# Designing a minibinder for an ASCH domain

A glutamine sits just after two prolines in a loop of our target, a bacterial ASCH domain-containing protein. Prolines stiffen a backbone, and glutamine can both donate and accept hydrogen bonds. Arginines and tyrosines lie nearby.

The target sequence: MPCNILLISIKPEYANKIFEEQTKQVELRRVRTRVKTGDIVIVYASSPKKTFLGFFEVNFVVEKKASKNGLKEFWEQVKDHAGIKRKDFYKYYEGASVAVGIFFINAKKFENPIELHRLKEKISYLRPPQSYRYLNETEYKTIMLLGGENSYIMANKQTTNINY

The starting design, a helical minibinder of 64 residues: MRRLTRREREEDKAQLREFMLINGYSEAEFREVYRRATDEDLYEFAYSGGDAEEALKLIKRIMR

The two are predicted to dock like this:
């Protein structure tokens, strides 16, 4: 089965913690997604940055009920990896039904970070999501190529015949 | 505008709900917005680029 390719929108300060500070190894959400181990997540830093910064690979996903006890357990699991202060964590999960942690590895900033307006010159219909959306193969290939990551396009094929 | 698949509509619904709850709307207010929203409204929300101001303007318009 093909892997999922997810595009997420994230605030610039948290995107910086993924790619520059490298102090964030889990992405926190209040909705379930279909991503699983090995899936690729492309990161768009929202306004004012408006730039596709890089990508990461899903390591594993944690889902907890957003109850008082569930959030306490989840905080202990993510507190050293999420790049978020405890106050902001609990504020984010106020009123949530589920807490989701997408733990990731192999985060890589694009060789050529892609400003949104430049991407639209290539794929005029592409708009970044409010939170997340899945990409088709054409969108994925275009983003990865523009980002300077052509080798990831080749590795994502089902069969590799390098003897040709 | 491309048409949304059933799966995309369910994912967009969940995202709209969470966006509204984070921004101080009630579950009842979410259900009313979702009931009124057209497919075009859901598409516009889903592709608002993480811009909370534009998404909130859309929600307020649907509720009026």

Every structure and effect on binding here is a model's prediction, presumably a fair guess, but never a measurement. A script chooses the replacements, and each mutant is built from and compared with the incumbent, the best design so far.

## 1. I22Q

Ile22, in the binder's first helix, rests against target Arg30. Replacing it with glutamine is predicted to weaken binding, and the mutant cannot be placed reliably on the target. Arginine has a hydrocarbon stem below its charged tip, which may favor a nonpolar neighbor over an amide.

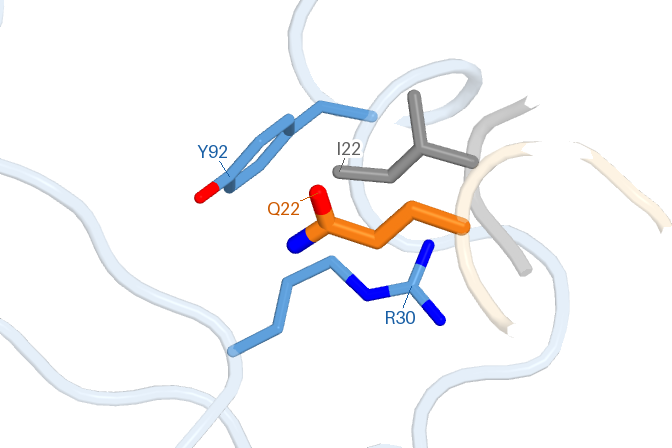
I22Q beside target Arg30 and Tyr92, with the old side chain in gray, the new one in orange and target residues in blue. Only one of the repeated predictions is pictured each time, with dashes for its possible hydrogen bonds; only those that persist from model to model count as bonds in the text.

## 2. E11I and F45T

Binder Glu11, in helix 1, forms a salt bridge with target Arg34 and lies against target Tyr132 and Tyr134. Binder Phe45, in helix 3, leans on the loop glutamine, target Gln130.

With isoleucine and threonine in their places, predicted affinity decreases sharply, and no dependable complex emerges. Losing either the charge pair or the broad aromatic surface could be responsible.

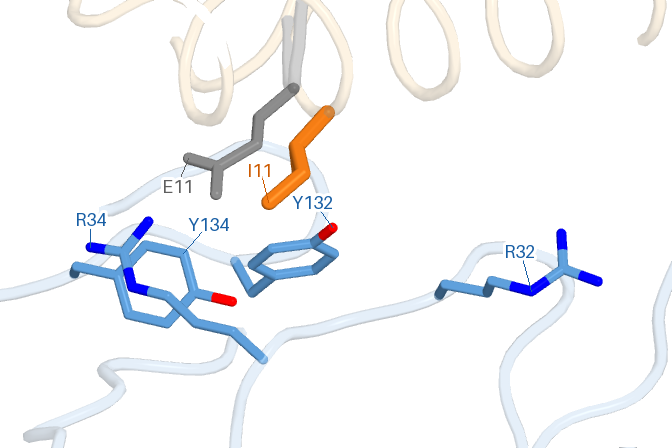
E11I with target Arg32, Arg34, Tyr132 and Tyr134.

## 3. R2I

Arg2, in the binder's opening loop, sits close to another positive charge, target Arg133. The isoleucine mutant ranks far lower, and its position on the target is uncertain. Removing a repulsion would ordinarily help, so the contacts do not explain this result.

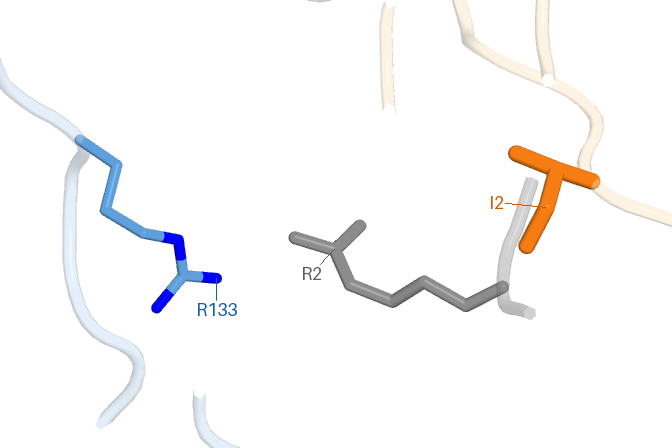
R2I near target Arg133, with the mutant laid onto the incumbent's pose.

## 4. F45Q and G49F

Binder Phe45 touches target Gln130, while Gly49, in the loop after helix 3, makes a backbone-to-backbone hydrogen bond with target Pro128. The predicted effect of replacing both is strongly negative.

No clear binding arrangement remains. Glycine permits turns that phenylalanine struggles to make, so the loop may distort, although the ring lost at position 45 could matter too.

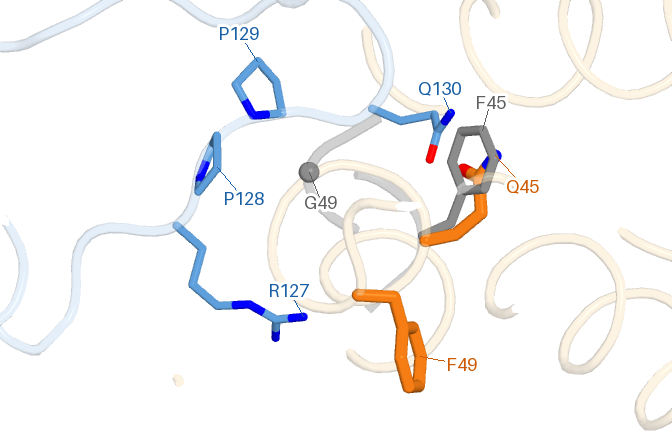
G49F and F45Q overlaid on the incumbent's pose, with target Arg127, Pro128, Pro129 and Gln130.

## 5. Y47V and G50S

Binder Tyr47, at the end of helix 3, lies against target Arg127 and Arg133, with a backbone hydrogen bond to the former and a further hydrogen bond to the latter. In the binder's next loop, Gly50 bonds backbone to backbone with target Pro129.

The pair is predicted to be highly deleterious, and the new contacts cannot be trusted. Valine's branching may suit the helix poorly, or serine may disturb the loop.

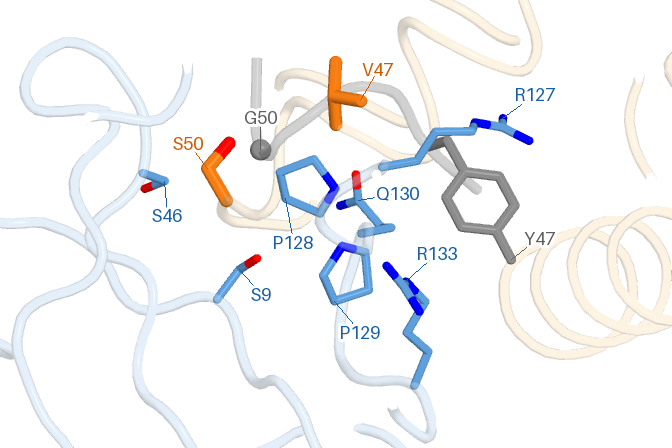
Y47V and G50S beside the target stretch from Arg127 to Gln130, along with Arg133.

## 6. L21H and G50Y

Binder Leu21, in helix 1, only grazes target Arg30 and Gly95, whereas Gly50 holds the backbone of target Pro129. This mutant ranks lower, with no well-defined placement. A bulky tyrosine where two backbones meet is a plausible cause, but the histidine's share is unknown.

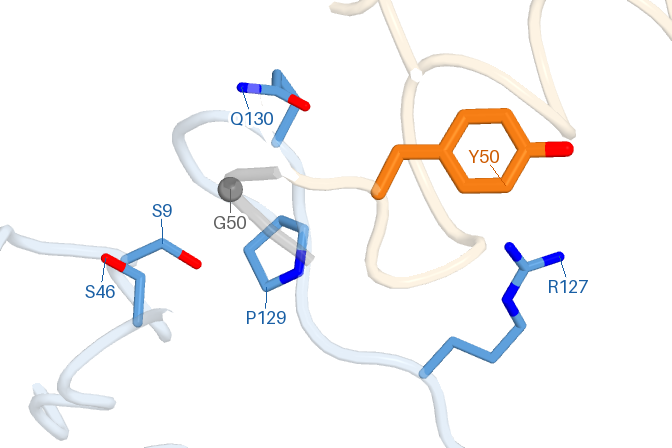
G50Y superimposed on the incumbent's pose, near target Ser9, Ser46, Arg127, Pro129 and Gln130.

## 7. G50N

Here binder Gly50, the partner of target Pro129, changes alone. Predicted affinity decreases steeply, and the docking becomes unreliable. Asparagine is often a tolerable substitute for glycine in turns, so this suggests a position with little room or an exacting backbone shape.

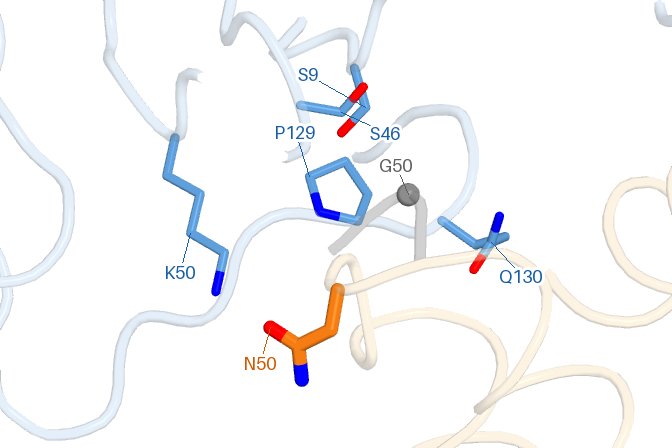
G50N laid onto the incumbent's pose, among target Ser9, Ser46, Lys50, Pro129 and Gln130.

## 8. A46S and D51L

Binder Ala46, in helix 3, shares a backbone-to-backbone hydrogen bond with target Gln130, which the binder's loop residue Asp51 only brushes. Together the replacements are predicted to weaken binding greatly, leaving the interface unresolved.

Serine could make the same backbone bond, but it favors helices less than alanine does. Alternatively, leucine may sit badly in a loop position suited to a polar residue.

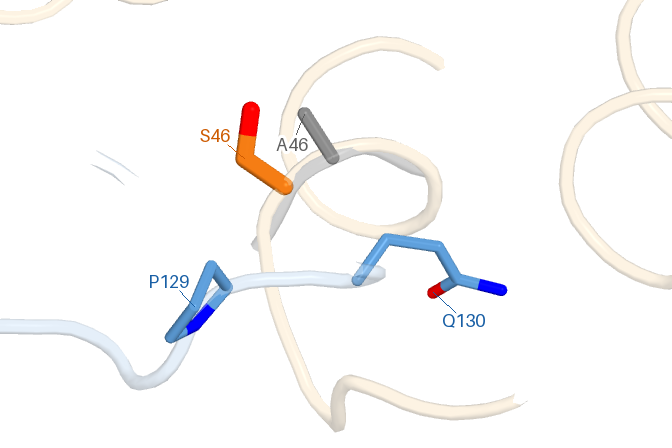
A46S next to target Pro129 and Gln130.

## 9. I22V and D51S

These replacements shorten binder Ile22, which meets target Arg30, and remove the charge of Asp51, at the fringe of target Gln130. The predicted effect is negative, and the binding geometry is in doubt. Since valine is still nonpolar, isoleucine's reach may matter as well as its greasiness, though D51S clouds that inference.

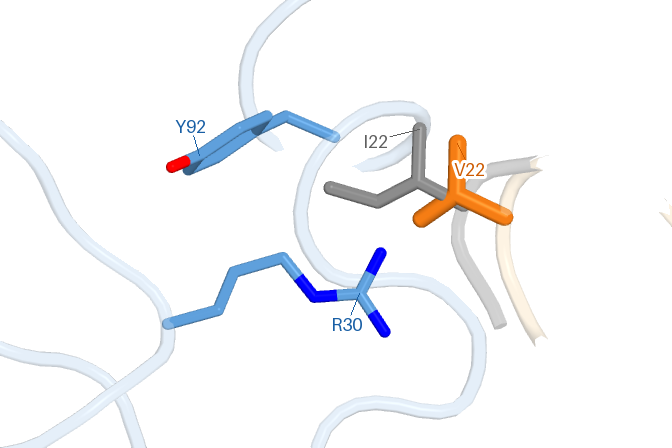
I22V with target Arg30 and Tyr92.

## 10. Q15M and E18A

Both positions lie in the binder's first helix. Gln15 nestles against target Ser131 and Tyr132 and hydrogen-bonds to the Tyr132 backbone. Glu18 contacts target Arg30 and Val31, forming a salt bridge with the arginine.

The mutant ranks much lower and finds no convincing fit. Neither new side chain can reproduce those polar interactions, which probably accounts for the drop.

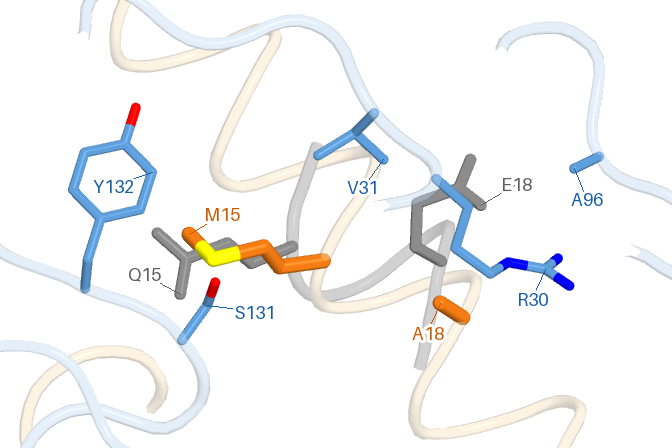
Q15M and E18A facing target Arg30, Val31, Ala96, Ser131 and Tyr132.

## 11. R7K and Q15M

Binder Arg7, in helix 1, presses against target Arg34 despite their like charges, and Gln15 bonds to the backbone of target Tyr132. This combination is predicted to be deleterious, so the starting design remains the incumbent.

The modelled complex is too uncertain to read. Lysine keeps the positive charge, and methionine's inability to replace the glutamine's hydrogen bond is a suspect, although Q15M is not tested alone.

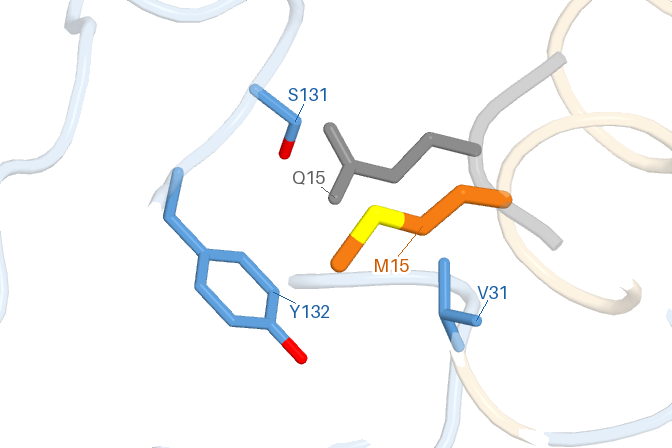
Q15M with target Val31, Ser131 and Tyr132.

## 12. D12Y and Y47S

Binder Asp12, in helix 1, has no consistent contact with the target. Binder Tyr47 touches and hydrogen-bonds to target Arg127 and Arg133. Predicted affinity increases substantially, and both replacements pass into a new incumbent.

Tyr12 just skims target Arg133. Ser47 still rests against target Arg127 but loses the tyrosine's hydrogen bonds, so the contacts offer no obvious explanation. A smaller residue might let the adjoining loop settle better, but neither replacement can take the credit alone.

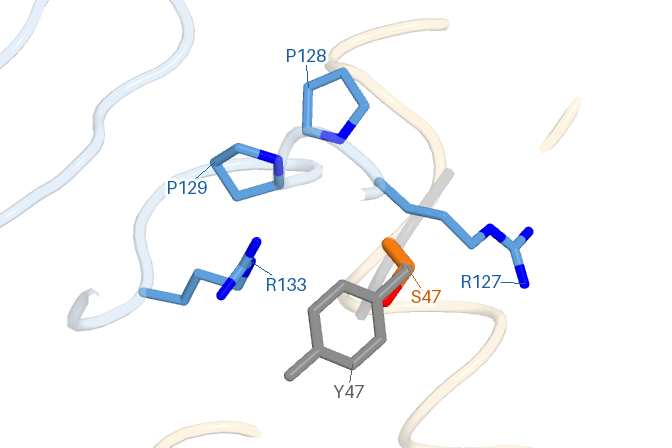
Y47S beside target Arg127, Pro128, Pro129 and Arg133.

## 13. S48T

Binder Ser48, in the loop after helix 3, hydrogen-bonds to target Gln130. Threonine is predicted to strengthen binding and is carried forward.

Thr48 keeps that bond. Elsewhere, binder Ser47 gains a hydrogen bond to target Arg133, and binder Asp51 gains a backbone hydrogen bond to target Gln130. Threonine preserves the hydroxyl while adding a methyl group that restricts motion, which may steady the loop and align its neighbors.

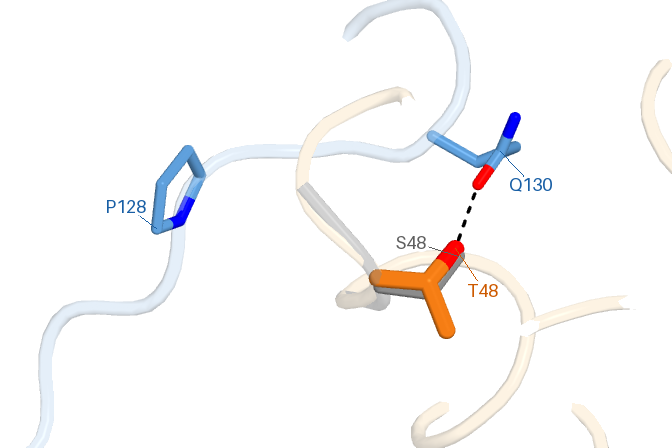
S48T with target Pro128 and Gln130.

## 14. R7I and F45W

Binder Arg7 lies against the similarly charged target Arg34, and binder Phe45 against target Gln130. The mutant ranks higher and becomes the incumbent.

Ile7 keeps the contact with target Arg34 without the repulsion, while Trp45 offers target Gln130 a larger ring. Either could explain the gain. Target Gln130 also picks up a backbone hydrogen bond with binder Gly50 and a contact with binder Ala55, while parting from binder Phe19. Binder Glu11 settles against target Tyr132, and Ser47 loses its bond to target Arg133.

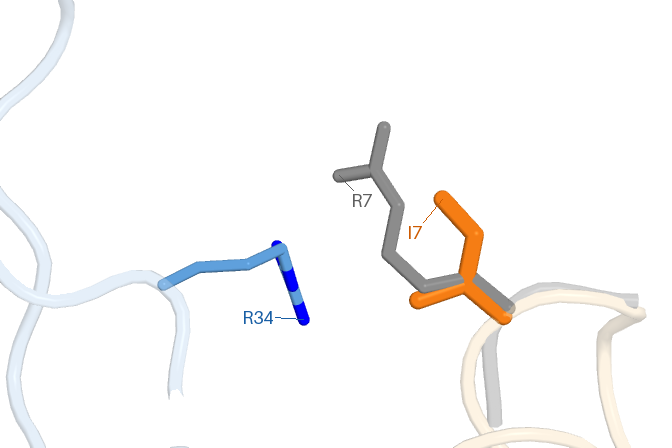
R7I next to target Arg34.

## 15. E44D

Binder Glu44, in helix 3, forms a salt bridge with target Arg127. Shortening it to aspartate is predicted to be neutral, and the incumbent keeps glutamate.

Asp44 retains the salt bridge and adds a backbone hydrogen bond to the same arginine. That long, flexible partner can apparently accommodate an acid of either length.

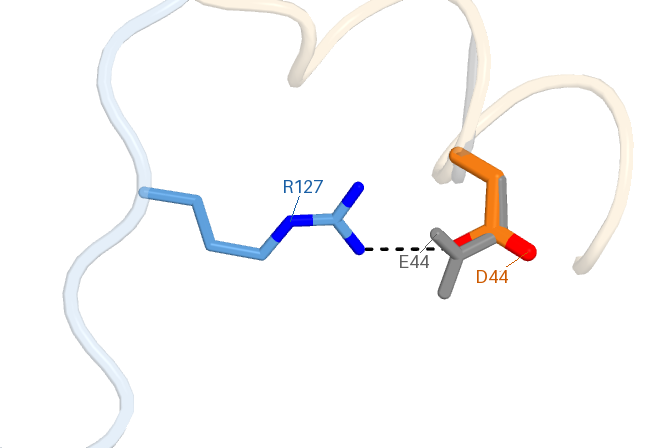
E44D next to target Arg127.

## 16. E18W and T48A

Binder Glu18 pairs with the charge of target Arg30 and touches target Val31, while binder Thr48 hydrogen-bonds to target Gln130. The predicted effect is large and negative, with no trustworthy arrangement of the two chains. Tryptophan cannot form the salt bridge and alanine has no hydroxyl, so either loss, or the added bulk, may be to blame.

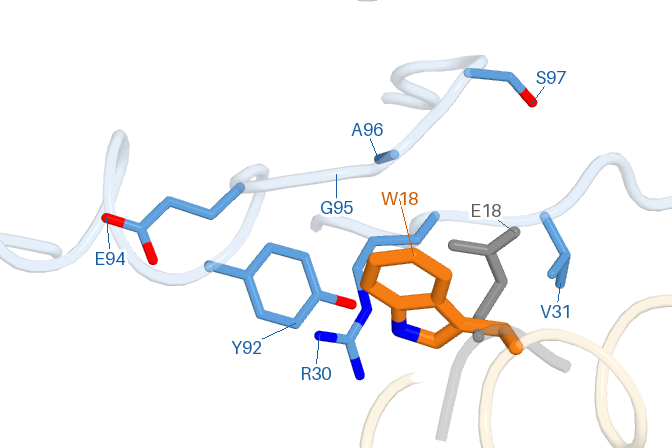
E18W among target Arg30, Val31, Tyr92 and the stretch from Glu94 to Ser97.

## 17. S47Y and G50A

In the incumbent, Ser47 contacts target Arg127 and has a backbone hydrogen bond to it. Binder Gly50 makes backbone hydrogen bonds with target Pro129 and Gln130. With tyrosine restored at 47 and alanine at 50, predicted affinity decreases greatly.

Tyr47 reaches target Arg127 and Arg133, Ala50 keeps the glycine's bonds, and binder Phe19 returns to target Gln130. However, binder Gly49 loses a backbone bond to target Pro129, Ile22 leaves target Tyr92, and Ala55 leaves target Gln130. Extra bulk at either replaced position may shift the whole binder, even though local contacts survive.

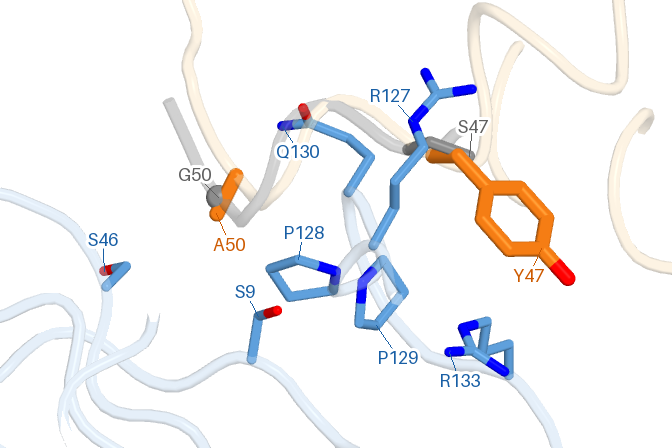
S47Y and G50A with target Ser9, Ser46, Arg127 through Gln130, and Arg133.

## 18. E11K and Q15Y

Binder Glu11 makes a salt bridge with target Arg34 and touches target Tyr132. Binder Gln15 lies along target Ser131 and Tyr132, bonding to the latter's backbone. The mutant ranks far lower, and where it would sit is unclear. Lysine probably turns attraction into repulsion, while tyrosine may be too large for the glutamine's place.

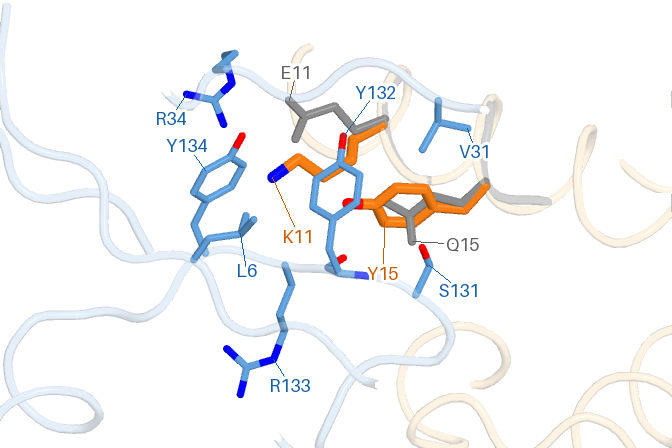
Q15Y and E11K overlaid on the incumbent's pose, near target Arg34 and Ser131 through Tyr134.

## The final design and what the target wants

The best design is mutant 14, which carries R7I, D12Y, F45W, Y47S and S48T. It ranks far higher than the start, and its interface is predicted with confidence.

Its sequence: MRRLTRIEREEYKAQLREFMLINGYSEAEFREVYRRATDEDLYEWASTGGDAEEALKLIKRIMR

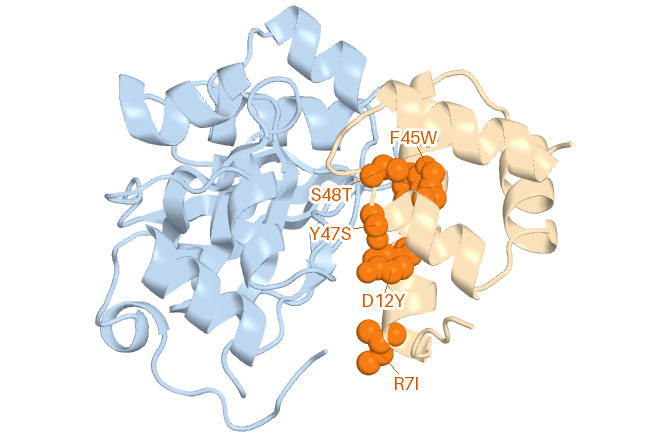
The final complex, with the target in pale blue, the binder in pale orange and side chains that differ from the start as orange spheres.

The predictions favor a binder that lays its backbone along target Pro128, Pro129 and Gln130. Binder Ala46, Gly49, Gly50 and Asp51 make the backbone hydrogen bonds, threonine is preferred to serine at 48, and Trp45 and Ala55 sit against the glutamine. Beside target Arg127, the best design has a small serine at 47 and an acid at 44, where glutamate and aspartate do about equally well.

Along binder helix 1, the favored pattern is Glu11 and Glu18 opposite target Arg34 and Arg30, Gln15 reaching the backbone of target Tyr132, and nonpolar Ile22 against target Arg30 and Tyr92. Binder Ile7 and Tyr12 are worth keeping, although, like Trp45 and Ser47, they are supported only as members of pairs.

The predictions argue against replacing binder Gly50, making position 22 polar, or exchanging Arg2 for isoleucine merely because its charge looks misplaced. Paired replacements also caution against bulk at 49, losing the aromatic ring at 45, and removing the acids or the glutamine that anchor helix 1.